# Recognizing a helix and its flanks on a Gluconobacter phage protein

A binder to this site on a putative phage protein from Gluconobacter faces mixed chemistry. A helix exposes nonpolar side chains beside arginine and glutamine, with short strands and an amino-terminal loop nearby. The problem is to cover the nonpolar surface while leaving polar groups either paired or in water.

The target sequence: MSDRRWQPLSLAARAIWLGLTDVGDVVPTIRAPGRSGATPDEIARYLGADVEAVRGSMPELVQCGVLEAVGAGYRLASY

The starting antibody Fv: VH: QVQLVQSGAEVKKPGESVKVSCKASGYTLSGYLMHWVRQAPGQGLEWMGWIFAFEDITQYNEKFKGRVTITADKSTSTAYMELSSLRSEDTAVYYCARLHINGGYWGQGTTVTVSS VL: DIQMTQSPSSLSASVGDRVTITCKASQNIYSRLAWYQQKPGKAPKLLISSASSLQSGVPSRFSGSGSGTDFTLTISSLQPEDFATYFCQQNSSTPLTFGQGTKVEIK

In silico complex, binder last:
């Protein structure tokens, strides 16, 4: 991945990002502006991932501009 | 427009604690990491830690981990940094900052002077 | 901890000069480096993120380059408002660390 946001991320955060990009075509809360985003619980269900691993990765994904916090959850920033 | 406004200067004695506030406006405070950085007179910048209030997660510079506490009150859009067991070496300007890849916003700084 | 070492610690220059400041990390930080400008009594101002990405509102005479451990901030033609102290900062791992600063003074 050549995206500058990719390089700073842990492997867990990279996996979450890739997974969210994949499911974002069918899960509107991941991409849609003006709505509450997906919660860590919802993200964990969509990805089949541990919720604590998801929650622990949110600070770095927000810090690097991959996700934004909206309402009670997260969505992909500027997708 | 994003603004970070900090509480006023403090004069403290060694062994006391200080709590600096940082009120955010123009954005939702909890949606971004809030960092605390200090600068001793004539010195460089030193990162103290951050809070991500959305998940109530903090991370501290281990240098300060036993003495620093960072909190946030979402209802007042205010972050706080408390440093305990003050020493003369803690004399510095303390900044809150929203450090994000798309832009950095800094408070005006709070001077804390520790002298006997 | 990742140590950030800046060179030089200070320099004297004239308006119109090209100024180059370097920053070296004690280990690979990829492109996870920011440059800040700070004037006396003021908070730092972000100039460049991700080693080379110029922040909105920052004049194009500022540029950044480098990756890995060696990074450079260049001011192509120094202006009167550019006399300040400049800091690099790594964002690769915690604790986040800053270079000791480079003071750019009028000659």
């Amino acid at each position: 991945m050549s995206d500058r946001r990719w390089q700073p991320l842990s492997l867990a955060a990279r996996a979450i990002w890739l997974g969210l990009t994949d499911v974002g075509d069918v899960v509107p809360t991941i991409r849609a502006p003006g709505r509450s985003g997906a919660t860590p619980d919802e993200i964990a269900r969509y990805l089949g991932a541990d919720v604590e691993a998801v929650r622990g990765s949110m600070p770095e994904l927000v810090q690097c501009g991959v996700l934004e916090a909206v309402g009670a959850g997260y969505r992909l920033a500027s997708y | 427009q994003v603004q970070l406004v900090q509480s006023g200067a403090e004069v403290k004695k060694p062994g006391e604690s200080v709590k600096v506030s940082c009120k955010a406006s123009g954005y939702t405070l909890s949606g971004y990491l809030m960092h605390w950085v200090r600068q001793a007179p004539g010195q460089g910048l030193e990162w103290m830690g951050w809070i991500f209030a959305f998940e109530d997660i903090t991370q501290y510079n281990e240098k300060f981990k036993g003495r620093v506490t960072i909190t946030a009150d979402k209802s007042t859009s205010t972050a706080y940094m408390e440093l305990s067991s003050l020493r003369s070496e803690d004399t510095a300007v303390y900044y809150c900052a929203r450090l994000h890849i798309n832009g950095g916003y800094w408070g005006q700084g709070t001077t804390v002077t520790v002298s006997s | 901890d990742i140590q950030m070492t800046q060179s030089p610690s200070s320099l004297s220059a004239s308006v119109g000069d090209r100024v180059t400041i370097t920053c070296k990390a004690s280990q690979n930080i990829y492109s996870r480096l920011a440059w800040y400008q700070q004037k006396p009594g003021k908070a730092p101002k972000l100039l460049i993120s991700s080693a080379s990405s110029l922040q909105s509102g920052v004049p194009s005479r500022f540029s950044g380059s480098g990756s890995g451990t060696d990074f450079t901030l260049t001011i192509s033609s120094l202006q009167p408002e550019d006399f300040a102290t400049y800091f690099c900062q790594q964002n690769s791992s915690t604790p986040l660390t800053f270079g000791q600063g480079t003071k750019v003074e009028i000659k």

All structures and outcomes here are computational predictions, untested by experiment. The prefixes H: and L: mark the antibody's heavy and light chains, target residues have no prefix, and numbering is sequential along each chain. Each candidate is made from, and compared with, the working design, the best one so far.

## The strand edge

The first candidate combines H:F54W and H:I57E in CDR-H2. H:Phe54 lies against Ala69 and the stretch from Gly71 to Tyr74, while H:Ile57 rests on Pro59. The pair comes out far behind in the prediction, with no reliable bound arrangement. A larger ring may crowd the strands, or a carboxylate may be costly to bury against proline.

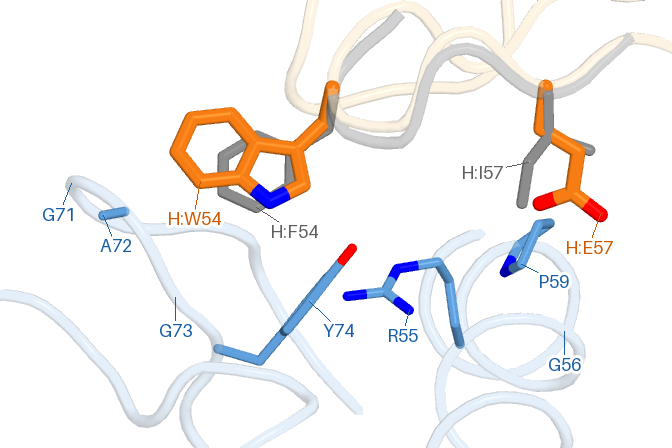
H:F54W and H:I57E, laid onto the earlier design's pose near Pro59, Gly71 and Tyr74, with old side chains gray, new ones orange and target residues blue. These views use one predicted model apiece and draw its polar contacts as dashes; some don't hold up in repeat predictions, and the text doesn't count them.

## The amino-terminal loop

L:S31Q and L:R32L alter CDR-L1, where the serine has no lasting contact and the arginine leans on Pro8. Predicted affinity is essentially unchanged, and neither change is kept. The glutamine finds no steady partner, while leucine still meets Pro8, suggesting that hydrocarbon alone can supply this contact.

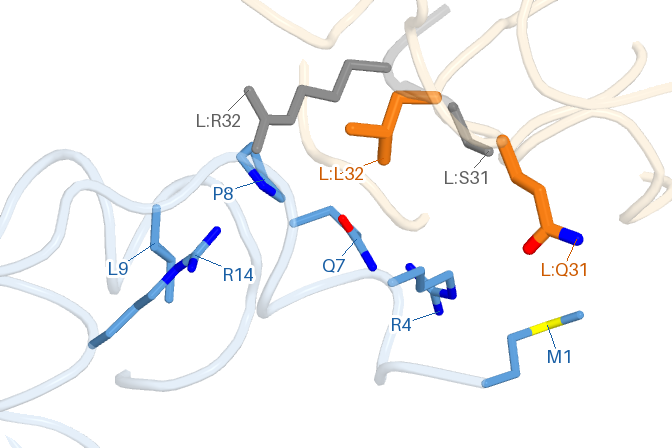
L:S31Q and L:R32L beside Arg4, Gln7 and Pro8.

L:R32K changes the same neighbor of Pro8, this time with L:N91Y, which replaces an asparagine that grazes Gln63. Together they are expected to reduce affinity. Lysine retains Pro8, but tyrosine makes no persistent contact, and H:His100 trades its hydrogen bond to the Val62 backbone for one to Gln63. The bulky tyrosine may disturb CDR-H3, though its effect is not isolated.

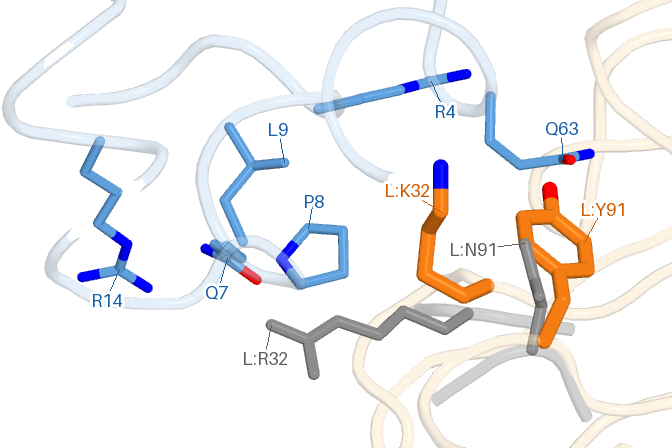
L:R32K and L:N91Y with Gln7, Pro8 and Gln63.

L:Y30W and L:S92I replace a tyrosine that only brushes Gln7 and a serine with no regular partner. This candidate comes out ahead in the prediction and becomes the working design. Tryptophan now lies against Gln7, and isoleucine reaches Pro8. Both plausibly help by covering more of the loop with nonpolar surface.

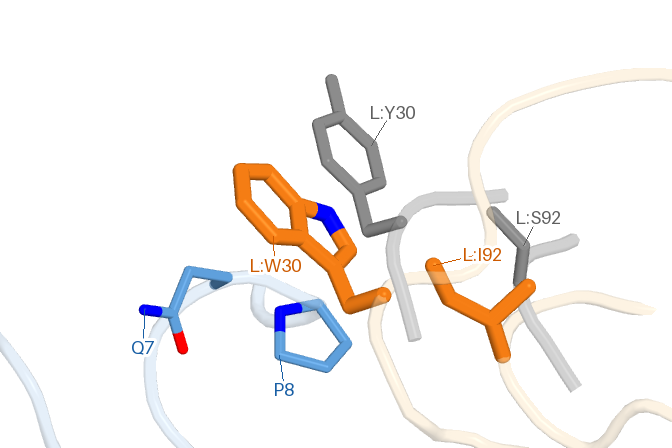
L:Y30W and L:S92I next to Gln7 and Pro8.

## Where helix and strands meet

H:F52M replaces a ring nestled among Met58, Pro59, Val62 and Tyr74, while L:W30S removes the indole on Gln7. A large loss of affinity is predicted, and the complex cannot be placed with confidence. Flexible methionine may substitute poorly for a flat ring, and serine offers little of tryptophan's surface.

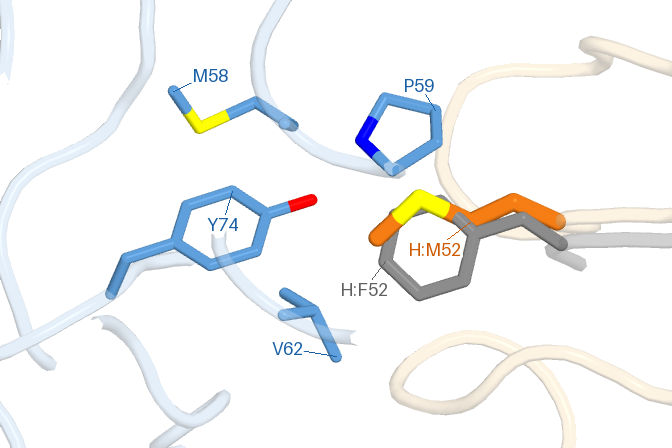
H:F52M among Met58, Pro59, Val62 and Tyr74.

H:G31N adds a side chain where glycine skims Val62 and Ala69, and H:F54K replaces the ring spanning Ala69 and Gly71 to Tyr74. The pair is expected to enhance affinity, and both changes are carried forward. Asparagine settles against Ala69. Lysine keeps contact with Ala69, Gly73 and Tyr74 and donates a hydrogen bond to the Gly71 backbone. A slender chain with a polar tip may suit this exposed backbone better than phenylalanine or tryptophan, although the asparagine could share the credit.

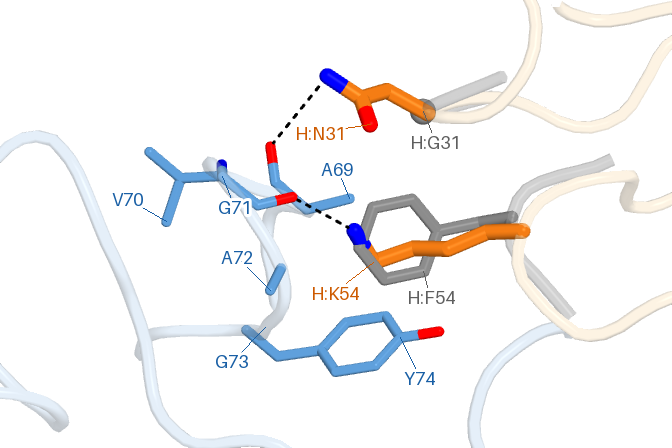
H:G31N and H:F54K along Ala69, Gly71, Gly73 and Tyr74.

H:I57L reshapes a side chain on Pro59, and L:S93F replaces a serine without steady target contact. In the prediction, this candidate falls behind. Leucine touches both Arg55 and Pro59, but phenylalanine hardly reaches Pro8, and L:Arg32 loses its packing there. The new ring may unsettle its neighbors while burying little surface itself.

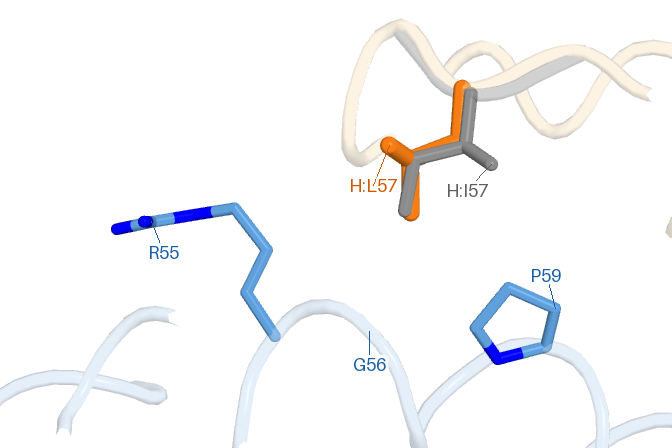
H:I57L near Arg55, Gly56 and Pro59.

## The end of the helix

H:I101F enlarges the CDR-H3 residue resting on Cys64, accompanied by L:R32L at the Pro8 contact. The expected result is reduced affinity. Yet phenylalanine covers Cys64 and Gly65, leucine meets Gln7 and Pro8, and H:His35 gains a hydrogen bond to Gln63. These contacts do not explain the loss.

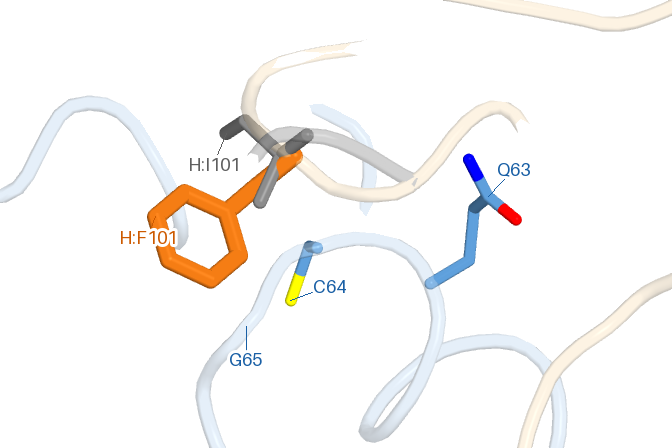
H:I101F beside Gln63, Cys64 and Gly65.

Another candidate pairs H:I101F, at the Cys64 contact, with L:S93F, at the unengaged serine. It lands far behind in the prediction. H:Phe101 again reaches Gly65 and L:Trp30 gains Pro8, but L:Phe93 merely grazes that proline. Packing is lost between H:His100 and Gln63 and between L:Arg32 and Pro8. Both candidates containing L:S93F fare poorly, which casts suspicion on it without isolating it.

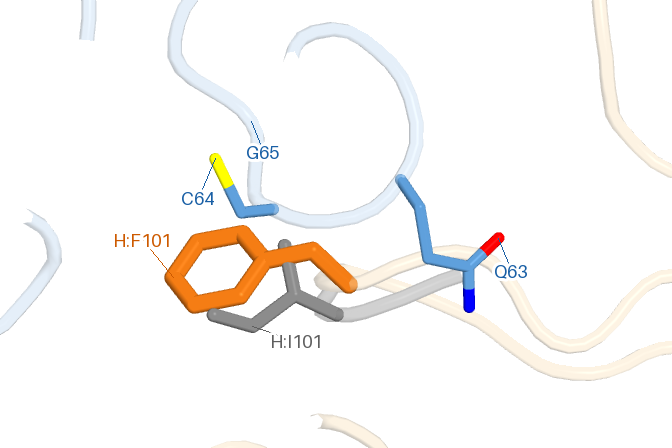
H:I101F with the target segment from Gln63 to Gly65.

## Along the helix face and its borders

H:L33P replaces a leucine lying on Pro59 and Gln63. Its companion, H:E55D, shortens a glutamate that forms a salt bridge with Arg55 and hydrogen bonds to Arg55 and Tyr74. Predicted affinity drops sharply, and no dependable binding geometry emerges. Aspartate may fall short of these partners despite keeping the charge, and proline may distort CDR-H1.

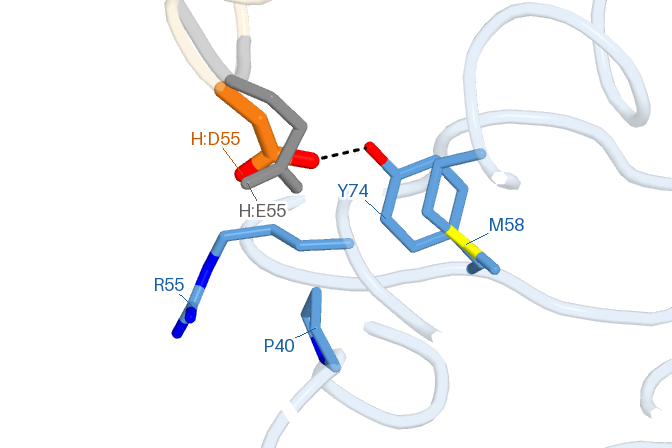
H:E55D near Arg55, Met58 and Tyr74.

H:I101F again replaces the isoleucine on Cys64, now with L:A51F at an alanine lacking stable contact. The candidate draws about level in the prediction and is not adopted. H:Phe101 spans Cys64 and Gly65, L:Phe51 just brushes Arg4, and H:His100 no longer rests on Gln63. Small gains and losses may cancel.

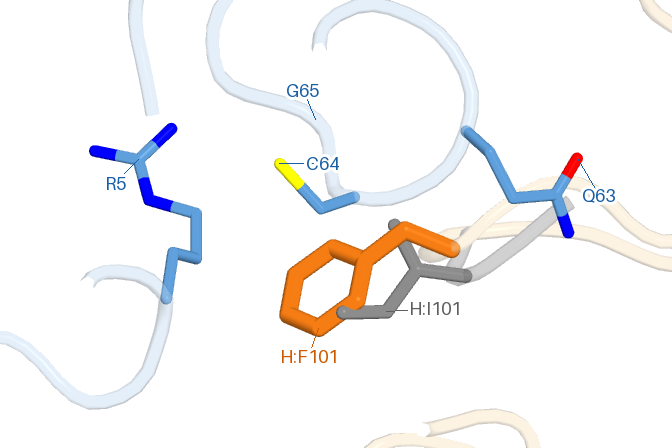
H:I101F with Arg5, Gln63, Cys64 and Gly65.

H:F52G deletes the ring between the helix and Tyr74, while L:W30F replaces an indole that both covers and hydrogen bonds to Gln7 in the working design. The changes are expected to reduce affinity greatly, and the antibody's placement becomes uncertain. Glycine probably leaves a cavity, and phenylalanine lacks the indole's hydrogen bond donor. As before, these two positions change together, so their effects cannot be separated.

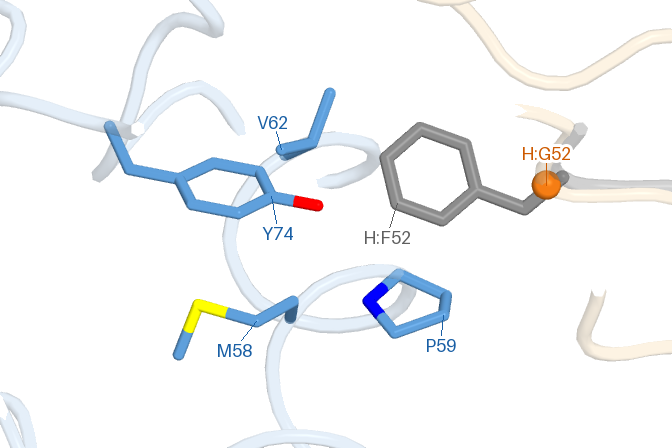
H:F52G amid Met58, Pro59, Val62 and Tyr74.

H:W50F trims the aromatic group on Pro59, and L:S31A replaces a serine that now lightly touches Arg4. The prediction hardly moves, so the working design stands. Phenylalanine preserves the Pro59 contact, alanine has no steady partner, and L:Trp30 gains Pro8. A smaller aromatic face appears sufficient against Pro59.

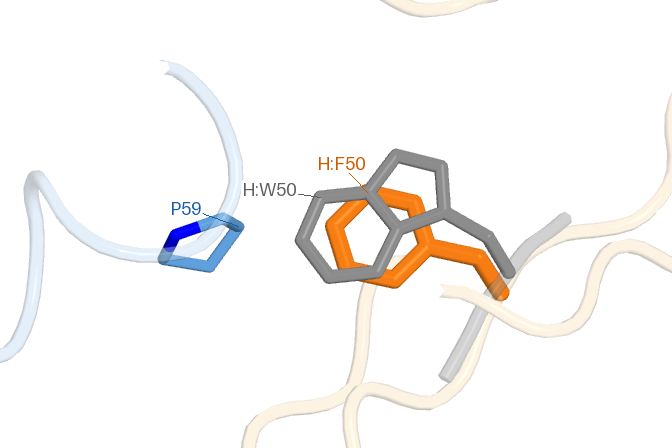
H:W50F beside Pro59.

H:E55G removes the carboxylate paired with Arg55 and Tyr74, and L:W30F again replaces the indole on Gln7. This candidate trails far behind in the prediction, with no trustworthy model of the complex. Loss of the salt bridge is a plausible cause, consistent with the aspartate candidate, but the smaller light-chain ring may also contribute.

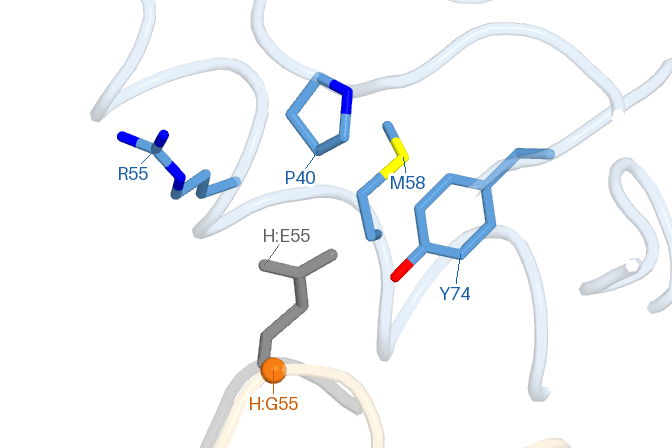
H:E55G with Pro40, Arg55 and Tyr74.

H:I101F, at the Cys64 contact, is next combined with L:P95L, which replaces a CDR-L3 proline that has no sustained contact. The pair comes out ahead in the prediction and is kept. H:Phe101 now reaches Arg5 as well as Cys64 and Gly65. Leucine itself remains unengaged, but L:Thr94 meets Gln63, L:Trp30 covers Pro8, and L:Arg32 hydrogen bonds to the Arg5 backbone. Since H:I101F brings no gain with its other partners, removing the proline may let the loops adjust around the ring.

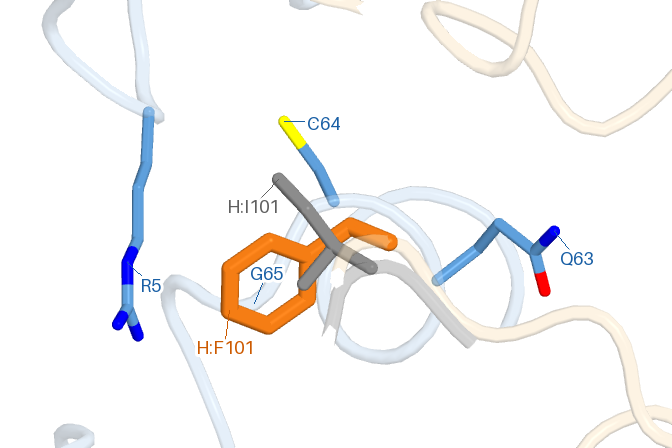
H:I101F among Arg5, Gln63, Cys64 and Gly65.

## The whole interface

This last candidate is the best overall and comes out far ahead of the start in the prediction. It carries H:G31N, H:F54K, H:I101F, L:Y30W, L:S92I and L:P95L.

Its sequence: VH: QVQLVQSGAEVKKPGESVKVSCKASGYTLSNYLMHWVRQAPGQGLEWMGWIFAKEDITQYNEKFKGRVTITADKSTSTAYMELSSLRSEDTAVYYCARLHFNGGYWGQGTTVTVSS VL: DIQMTQSPSSLSASVGDRVTITCKASQNIWSRLAWYQQKPGKAPKLLISSASSLQSGVPSRFSGSGSGTDFTLTISSLQPEDFATYFCQQNISTLLTFGQGTKVEIK

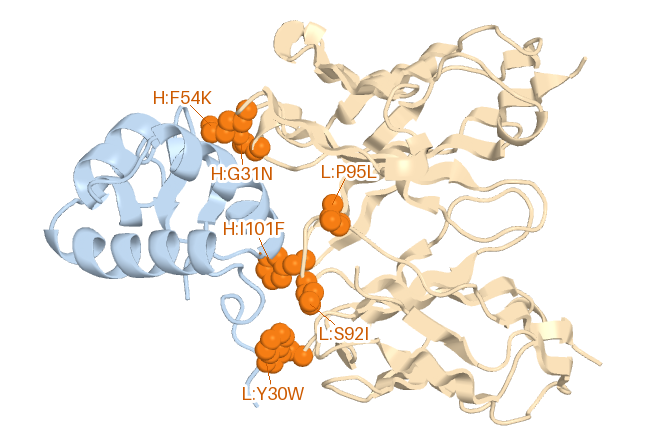
The final complex, with the target pale blue, the binder pale orange and side chains that differ from the start as orange spheres.

The predictions favor a nonpolar cover around Pro59, supplied by H:Leu33, H:Phe52, H:Ile57 and either tryptophan or phenylalanine at H:50. Polar contacts border it: H:Glu55 reaches Arg55 and Tyr74, H:Lys54 bonds to the backbone of Gly71 and Gly73, and H:Leu99 and H:His100 bond to Gln63 and Val62. At the amino-terminal loop, they favor the broad surfaces of L:Trp30 and L:Ile92. L:Arg32, replaceable by leucine early on, ends up leaving Pro8 for Arg5 and a salt bridge with Asp3. Phenylalanine at H:101 is favored only alongside L:Leu95 among the pairings tried.

The predictions disfavor candidates that remove the ring at H:52, shorten H:Glu55, shrink L:Trp30, or put aromatic bulk at L:91 or L:93. The same holds for proline at H:33 and for tryptophan at H:54 with glutamate at H:57. Because every candidate carries a pair of changes, each preference at a single position remains an inference.